User: I have two sequences and want to learn what makes one a better binder for the other. The target is a cell wall hydrolase from Rhodospirillales, possibly one domain of it: MSAPLPPFAVRVALLPRPTAVDRDTLARTLHGEARGEGVPGMAAVCAVIVNRMAATARRLQLGQAPLWWGGPDARSVCRAPWQFSCWNAGDPNRALLESLAADAAVLLPARTVADAALDGRLGDPTGGADHYHARGSRPAWARGRRPTVTIGRHLFYRIGP
The binder is a nanobody of 120 residues, and this is the starting design: QVQLQESGGGLVQPGGSLRLSCAASGSTSNIFGMGWYRQDPGKGRELVALILFGDYSSYAGSVKGRFTISRDNAKNTVYLEMSSLKPEDTAVYYCNAQTLSPLKLGEDFWGQGTQVTVSS

Backbone model:
């Protein structure tokens, strides 16, 4: 049973100020994870990343160890080992993502979502999710749990660390 | 189901201005964002401007500073104000709406397109 979360803008306000690298890394991650899901699907994945950032930020504020999923900055959550497969060595999307110029037109939808989120101007359509998996995937951590929501081809869950 | 009706295209001289309108009807309460795309013959559609319904907007680099996207909630209408128009802005402009639909994959909606021609 998870406690109610504060509004998304409040979660974002307590995060470190995002750098240009944070914004760029987040945008590329959304593109790699959800470009086929459109802006609403990118917003859902983005909310998971921000919720992970916020959870780590709160632990550090309380003097506790950082979480295994990275944070409190966007770059470290996105690049946490094995968390977003688009960054895994050998993943076909990785070479594509690394080849795009920062201002590539194809990144504009993902950049818009990333910037809106990090500026506190995006809502959380996932009900506070910190995990997701593709429809048809059956990860062990999802067994016996109900998604908070299904958006596009992804099921979202609020599990905690 | 969302229907989109575009208007405002036409022929204009370089340096001129146009205002495109896109009126949304049908099941509009689930719209997450709307955008304007343009298409040159033989190419895919290029995003020109996007507005998320938290009123966050963004622009392709080629139009930034010249084009403005805005919306009027009361009329369910999104506008593209185009100024300082150049011949390379000539294209068919399409309105797009994307809905937040938990169980429906790949759903977005398109208008019929409106021609913008920038020529002396």
């Amino acid at each position: 049973m998870s406690a109610p979360l504060p509004p998304f803008a409040v979660r974002v306000a307590l995060l470190p100020r995002p750098t240009a690298v944070d914004r760029d890394t987040l945008a590329r991650t959304l593109h790699g994870e959800a470009r086929g899901e459109g802006v609403p699907g990118m917003a859902a994945v983005c909310a998971v990343i921000v919720n992970r950032m916020a959870a780590t930020a709160r632990r550090l504020q309380l003097g506790q160890a950082p979480l295994w999923w990275g944070g409190p900055d966007a770059r470290s959550v996105c690049r946490a080992p094995w968390q977003f497969s688009c960054w895994n060595a050998g993943d076909p999307n990785r070479a594509l993502l690394e080849s795009l110029a920062a201002d590539a037109a194809v990144l504009l939808p993902a950049r818009t979502v990333a910037d809106a989120a990090l500026d506190g101007r995006l809502g959380d359509p996932t009900g506070g999710a910190d995990h997701y998996h593709a429809r048809g995937s059956r990860p062990a951590w999802a067994r016996g749990r109900r998604p908070t929501v299904t958006i596009g081809r992804h099921l979202f869950y609020r599990i905690g660390p | 189901q969302v229907q989109l009706q575009e208007s405002g295209g036409g022929l204009v001289q370089p340096g001129g201005s146009l205002r495109l309108s896109c009126a949304a009807s049908g099941s509009t309460s689930n719209i997450f964002g709307m955008g304007w795309y343009r298409q040159d013959p033989g190419k895919g559609r290029e995003l020109v401007a996007l507005i998320l319904f938290g009123d966050y907007s963004s622009y392709a680099g080629s139009v930034k500073g010249r084009f403005t996207i805005s919306r009027d909630n009361a009329k369910n209408t999104v506008y593209l104000e185009m100024s300082s128009l150049k011949p390379e802005d000539t294209a068919v402009y399409y309105c797009n709406a994307q809905t937040l639909s938990p169980l429906k994959l790949g759903e977005d909606f398109w208008g019929q397109g409106t021609q913008v021609t920038v020529s002396s």
Where does it sit?

Reply: Enzymes of this kind help break down the bacterial cell wall. The nanobody sits on a patch with two helical stretches, one with target residues E37, V39, P40, G41 and A43, the other running from L108 to D119. Loop residues G38, R121, L122, P125 and G152 and strand residues T150 and I151 complete it. Much of the patch is greasy, with acidic D115 and D119 and basic R121 at one side.

In the binder, F32 in CDR1 rests against target V39, P40, A43 and L122. Framework L47 covers L108 and P109, and L50 and L52 in CDR2 both lean on T112. CDR3 adds Q98 at V39 and P40, L100 at P40, P125 and I151, and L105 at G152 and R153. Numbers simply count along each chain, not by an antibody scheme. Structures and affinity effects alike are computed, not measured, and may be mistaken.

User: Start with Y56F. Binder Y56, in CDR2, packs against target D115, A116, D119 and R121 and hydrogen-bonds to D119. Does losing the hydroxyl matter?

Reply: The mutant is predicted to be neutral, so the starting design stays the best design so far. F56 still lies against D115, A116 and R121 and now meets T112, but the hydrogen bond to D119 is gone. The likely reading is that the aromatic ring does most of the work here and the hydroxyl adds little.

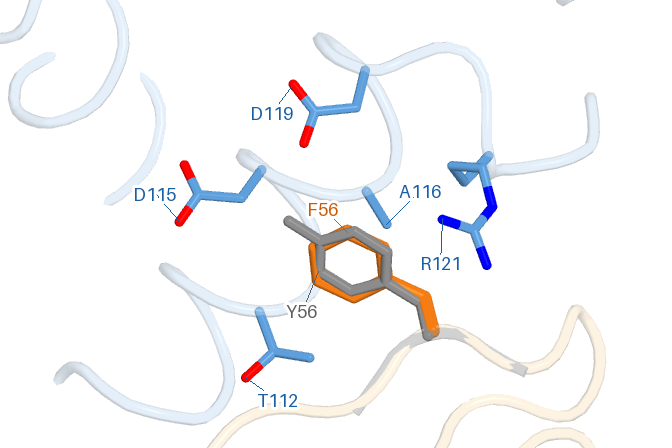
Y56F, with the old side chain in gray, the new one in orange and target residues T112, D115, A116, D119 and R121 in blue. These views use one predicted model apiece and draw its polar contacts as dashes; the text follows the consensus of the predictions, so the two can differ.

User: Next is S58A, also in CDR2. S58 packs against target T112 and hydrogen-bonds to it. Alanine is nearly the same size but can't make that bond.

Reply: This change is predicted to be strongly deleterious, and it isn't kept. The binder no longer settles into a trustworthy position, so there are no new contacts to read. Losing the hydrogen bond to T112 may contribute, but one bond hardly explains so large a drop.

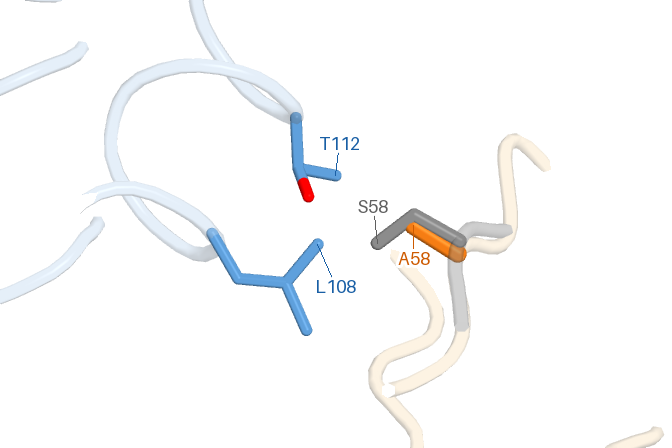
S58A beside target residues L108 and T112.

User: Now a mutant with four changes: L52A, G54T, Q98D and S101E. L52 packs on target T112, and G54 only grazes R121. Q98, in CDR3, packs on V39 and P40 and its side chain hydrogen-bonds to the backbone of V39. S101 lightly brushes G152.

Reply: Together they are expected to reduce affinity severely, so the starting design remains the reference. No reliable placement survives for any of the four residues. L52A trims a greasy side chain and Q98D shortens a polar one, and either could hurt, but the blame can't be divided among changes made together.

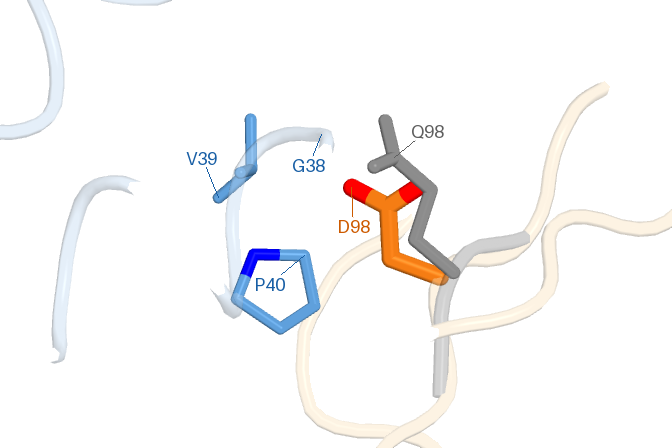
Q98D from the four-change mutant, laid onto the earlier design's pose near target residues G38, V39 and P40.

User: Take G54 alone, then, as G54N. The glycine has no side chain and just grazes R121. Asparagine could offer a hydrogen bond.

Reply: It does form one, yet the mutant is predicted to be deleterious, by a clear margin, and is dropped. The N54 side chain bonds to the backbone of target R121, while the neighbouring D55 loses its own backbone hydrogen bond to R121. Y56 also picks up T112. A plausible inference is that a side chain at 54 disturbs this tight stretch of CDR2, so that one bond is traded for another at a net cost.

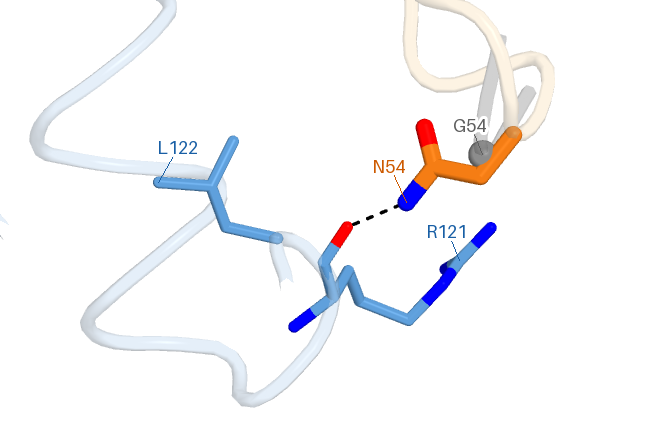
G54N beside target residues R121 and L122.

User: Back to position 58 with S58L. The serine still has its packing and hydrogen bond at T112. Would a larger, greasy side chain do better next to L108 and P109?

Reply: No, S58L is expected to reduce affinity drastically, and the best design so far is unchanged. The prediction again loses any dependable binding position. Leucine gives up the hydrogen bond and is also much bulkier than serine, so crowding is a reasonable suspicion, though without a pose it can't be confirmed.

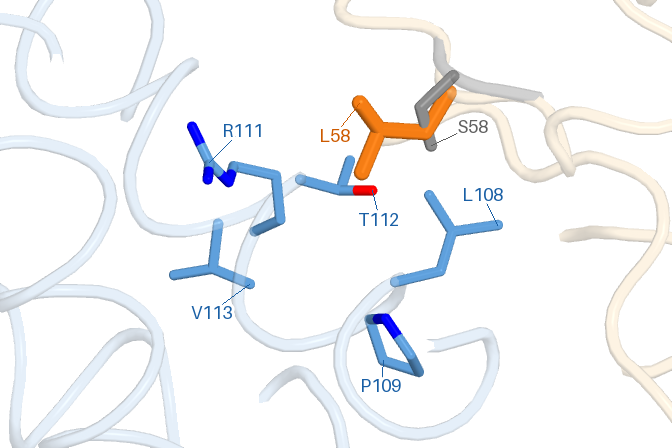
S58L laid onto the earlier design's pose, with target residues L108, P109, R111, T112 and V113.

User: The next mutant combines F32Y, Y56M, P102K and L103V. F32 packs on target V39, P40, A43 and L122, and Y56 has its contacts with D115, A116, D119 and R121. In CDR3, P102 skims V149 and T150, while L103 has no steady contact.

Reply: The combination is predicted to be highly deleterious, so nothing from it is carried forward. None of the four new residues has a believable position at the site. Y56M removes an aromatic ring from a well-packed spot, which may be part of the trouble, but the set doesn't show which change does the damage.

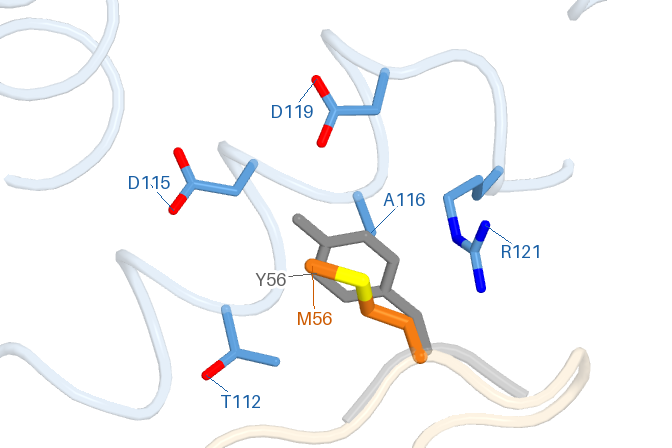
Y56M from the four-change mutant, near target residues T112, D115, A116, D119 and R121.

User: What about L103Q by itself? The leucine touches nothing steadily, so a polar side chain might find a partner.

Reply: It finds one: Q103 hydrogen-bonds to target R135. Even so, the change is predicted to be neutral, and the starting design stays in place. Perhaps the new bond only repays what both polar groups give up in leaving water.

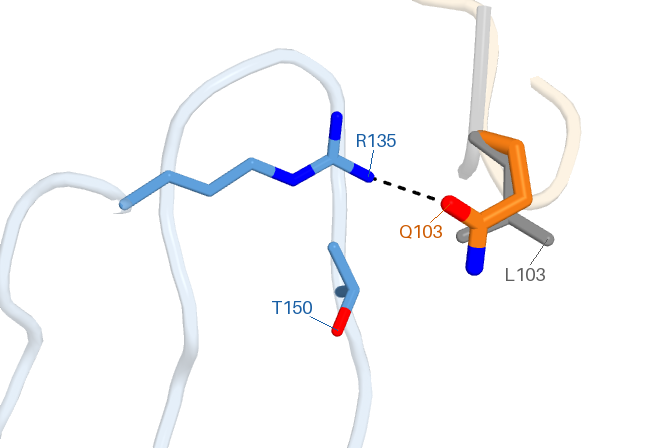
L103Q beside target residues R135 and T150.

User: And P102T? The proline only skims V149 and T150.

Reply: No real change in affinity is expected, and the mutant isn't adopted. T102 has no lasting contact with the target, though L52 gains V113. Since the proline contributed so little contact, it is unsurprising that replacing it costs little.

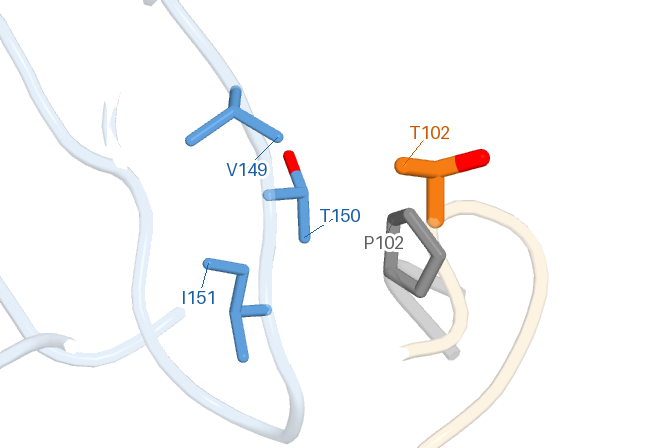
P102T near target residues V149, T150 and I151.

User: Now G106I, late in CDR3. The glycine makes no steady contact. Isoleucine is a big step up in size.

Reply: This mutant is expected to enhance affinity clearly, and it becomes the best design so far. I106 packs against target E37, P40, I151 and G152. L52 also reaches V39 and V113, and K104 reaches V149. In exchange, L100 leaves P125 and L105 leaves G152 and R153. The probable gain is a greasy side chain covering a largely greasy surface where there was none before.

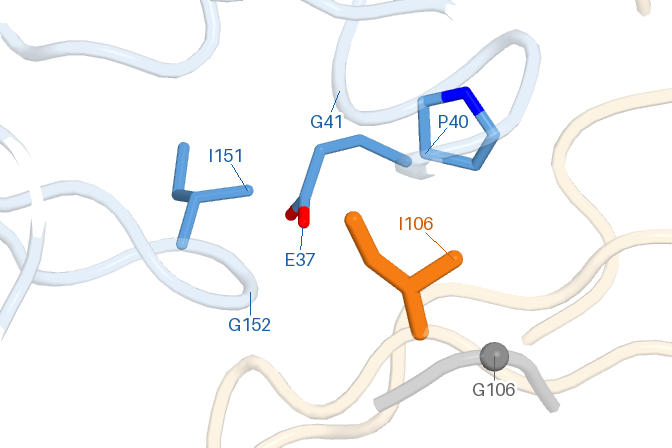
G106I, with the old binder laid onto the new pose, beside target residues E37, P40, G41, I151 and G152.

User: With I106 in place, try D55Q in CDR2. D55 now only grazes R121. Does swapping its negative charge for a longer, neutral side chain matter?

Reply: D55Q is predicted to be neutral, so the design with I106 is still the one to beat. Q55 grazes R121 just as the aspartate does. The acid's charge, though opposite to the arginine's, seems to earn little here, probably because the contact is so slight.

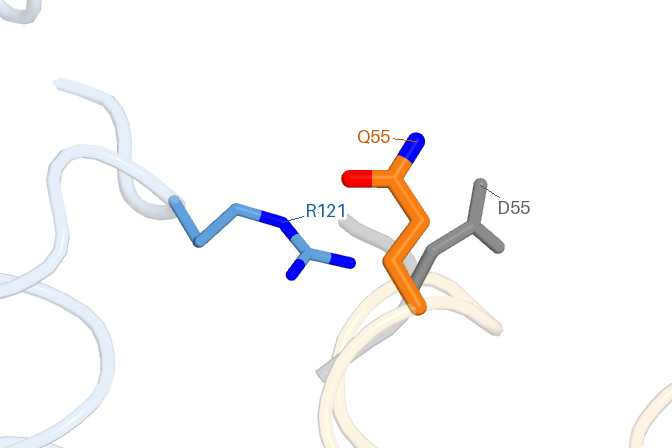
D55Q beside target residue R121.

User: Next, Q98E on the I106 design. Q98 packs on V39 and P40 and hydrogen-bonds to the backbone of V39. Glutamate is almost the same size but negatively charged.

Reply: The change is predicted to be beneficial, by a plain margin, and E98 is carried forward. It keeps the hydrogen bond to the V39 backbone and the packing on V39 and P40, and adds G38. The added charge is the main chemical difference, so it may be what helps, but contacts this similar don't really explain the gain.

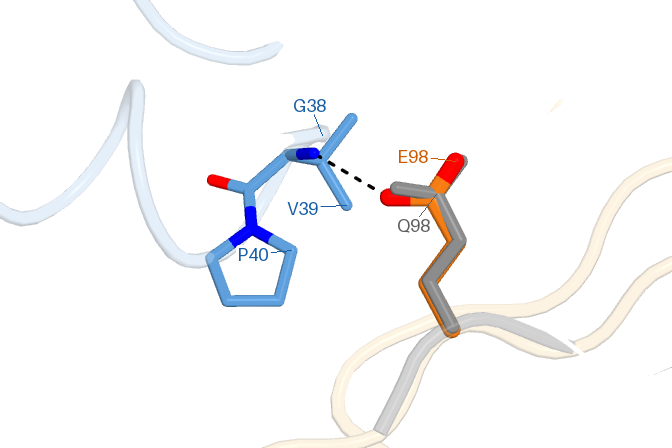
Q98E beside target residues G38, V39 and P40.

User: Then K104G, with I106 and E98 kept. K104 packs on target V149 and I151, and its backbone pairs with that of G152. Glycine gives up the whole side chain.

Reply: Affinity is nonetheless expected to improve clearly, making this the best design so far. G104 keeps the backbone pairing with G152, and L100 now packs on I151. One inference is that a charged lysine was poorly matched to greasy V149 and I151, so its packing was worth less than it looked.

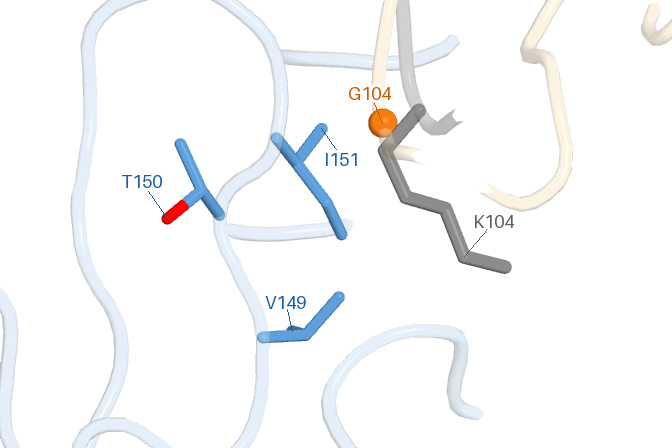
K104G near target residues V149, T150 and I151.

User: Return to position 98 with E98Y. E98 holds the V39 backbone by a hydrogen bond and packs on V39 and P40. Could an aromatic ring cover more?

Reply: E98Y is predicted to be severely deleterious, and E98 stays. The mutant has no credible pose, so its contacts can't be judged. A bulky ring in place of a slim, flexible acid probably doesn't fit this spot.

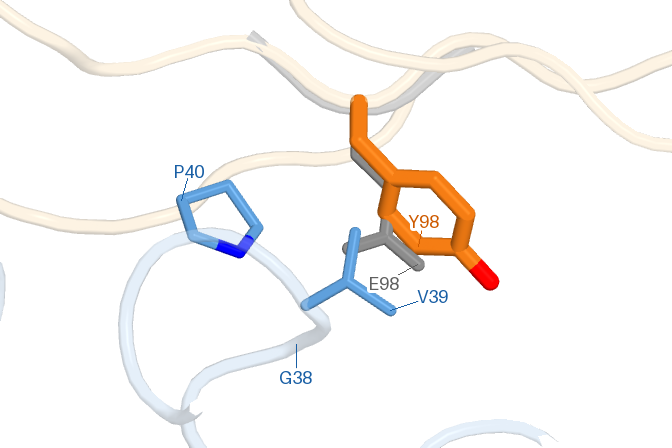
E98Y laid onto the earlier design's pose, near target residues G38, V39 and P40.

User: And G54T on its own, in this improved design? The glycine still barely meets R121.

Reply: It is expected to reduce affinity very strongly, so the glycine is retained. The binding position becomes unreliable once more. Threonine is branched close to the backbone, and that added bulk may be more than this stretch of CDR2 can take.

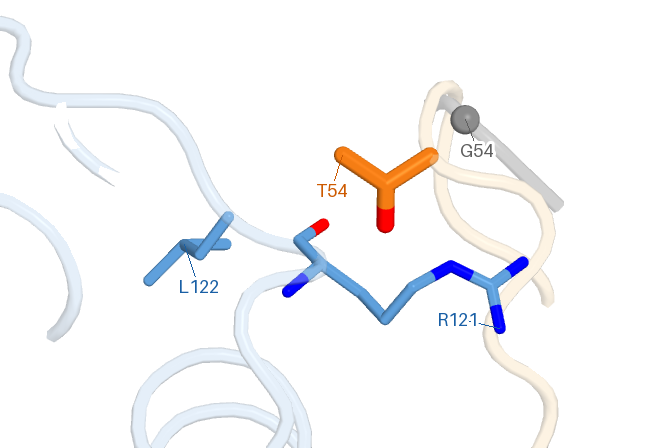
G54T laid onto the earlier design's pose, near target residues R121 and L122.

User: Now four changes at once: G33A, D55G, Y56F and S58G. G33, in CDR1, has no steady contact, and D55 grazes R121. Y56 packs on D115, A116, D119 and R121 with its bond to D119, and S58 packs on and bonds to T112.

Reply: As a set they are predicted to be beneficial, again clearly, and all four are kept. A33 packs on V39, and F56 covers T112, D115, A116, D119 and R121. G55 still grazes R121, and G58 lightly touches L108 and T112. L50 also gains V39 and P109. The closer greasy packing may account for the gain, but the credit can't be assigned to any single change. Notably, the hydrogen bonds from Y56 and S58 are both gone, so neither is indispensable in this setting.

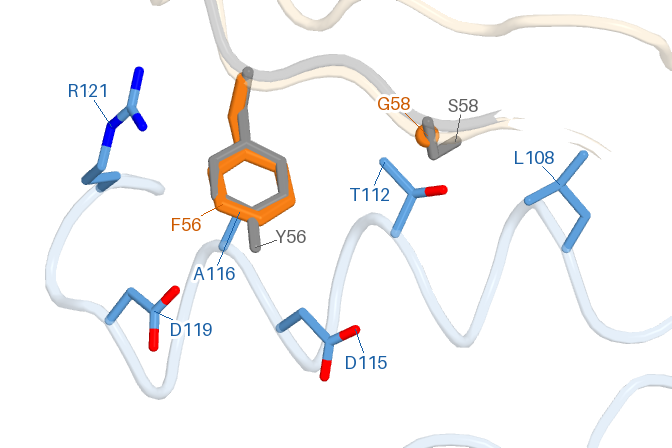
Y56F and S58G from the four-change mutant, with target residues L108, T112, D115, A116, D119 and R121.

User: So which design comes out on top, and how does it compare with the start?

Reply: That last mutant is the overall best, with a confident predicted interface and a far higher expected affinity than the starting design. It carries G33A, D55G, Y56F, S58G, Q98E, K104G and G106I: QVQLQESGGGLVQPGGSLRLSCAASGSTSNIFAMGWYRQDPGKGRELVALILFGGFSGYAGSVKGRFTISRDNAKNTVYLEMSSLKPEDTAVYYCNAETLSPLGLIEDFWGQGTQVTVSS

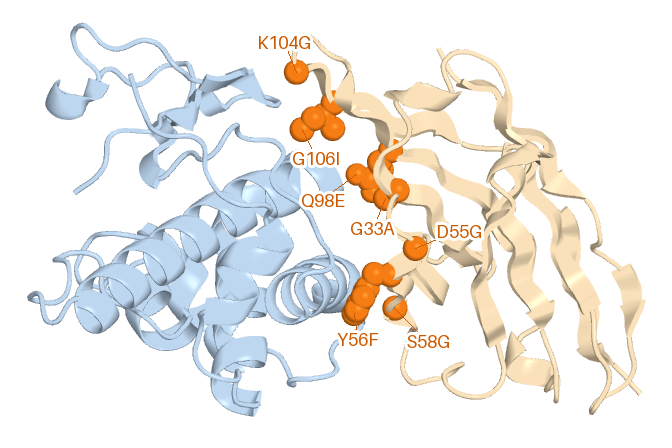
The whole final complex, with the target in pale blue, the binder in pale orange and the side chains that differ from the start as orange spheres.

User: What does this target want from a binder, then?

Reply: The predictions favor greasy side chains over the patch around V39, P40 and I151. F32, L50, L100 and I106 supply them, with L47 on L108 and P109 and L52 on T112. Of these, only I106 is tested alone, and it helps.

Position 56 suits an aromatic ring against D115, A116 and R121, and the hydroxyl is optional. Position 98 favors a slim side chain that can hydrogen-bond to the V39 backbone: glutamate is preferred to glutamine, tyrosine is strongly disfavored, and aspartate is seen only in a failed combination.

Keep glycine at 54, since both asparagine and threonine are predicted to hurt. At 104, glycine is favored over lysine, with the backbone pairing to G152 preserved. Position 58 is delicate: alanine and leucine each fail alone, while glycine appears only within a successful set, so its own effect is unknown. The same doubt covers G33A and D55G.

Finally, don't count hydrogen bonds as automatic gains. Those added by N54 and Q103 bring no predicted benefit, whereas filling an empty greasy spot at 106 does.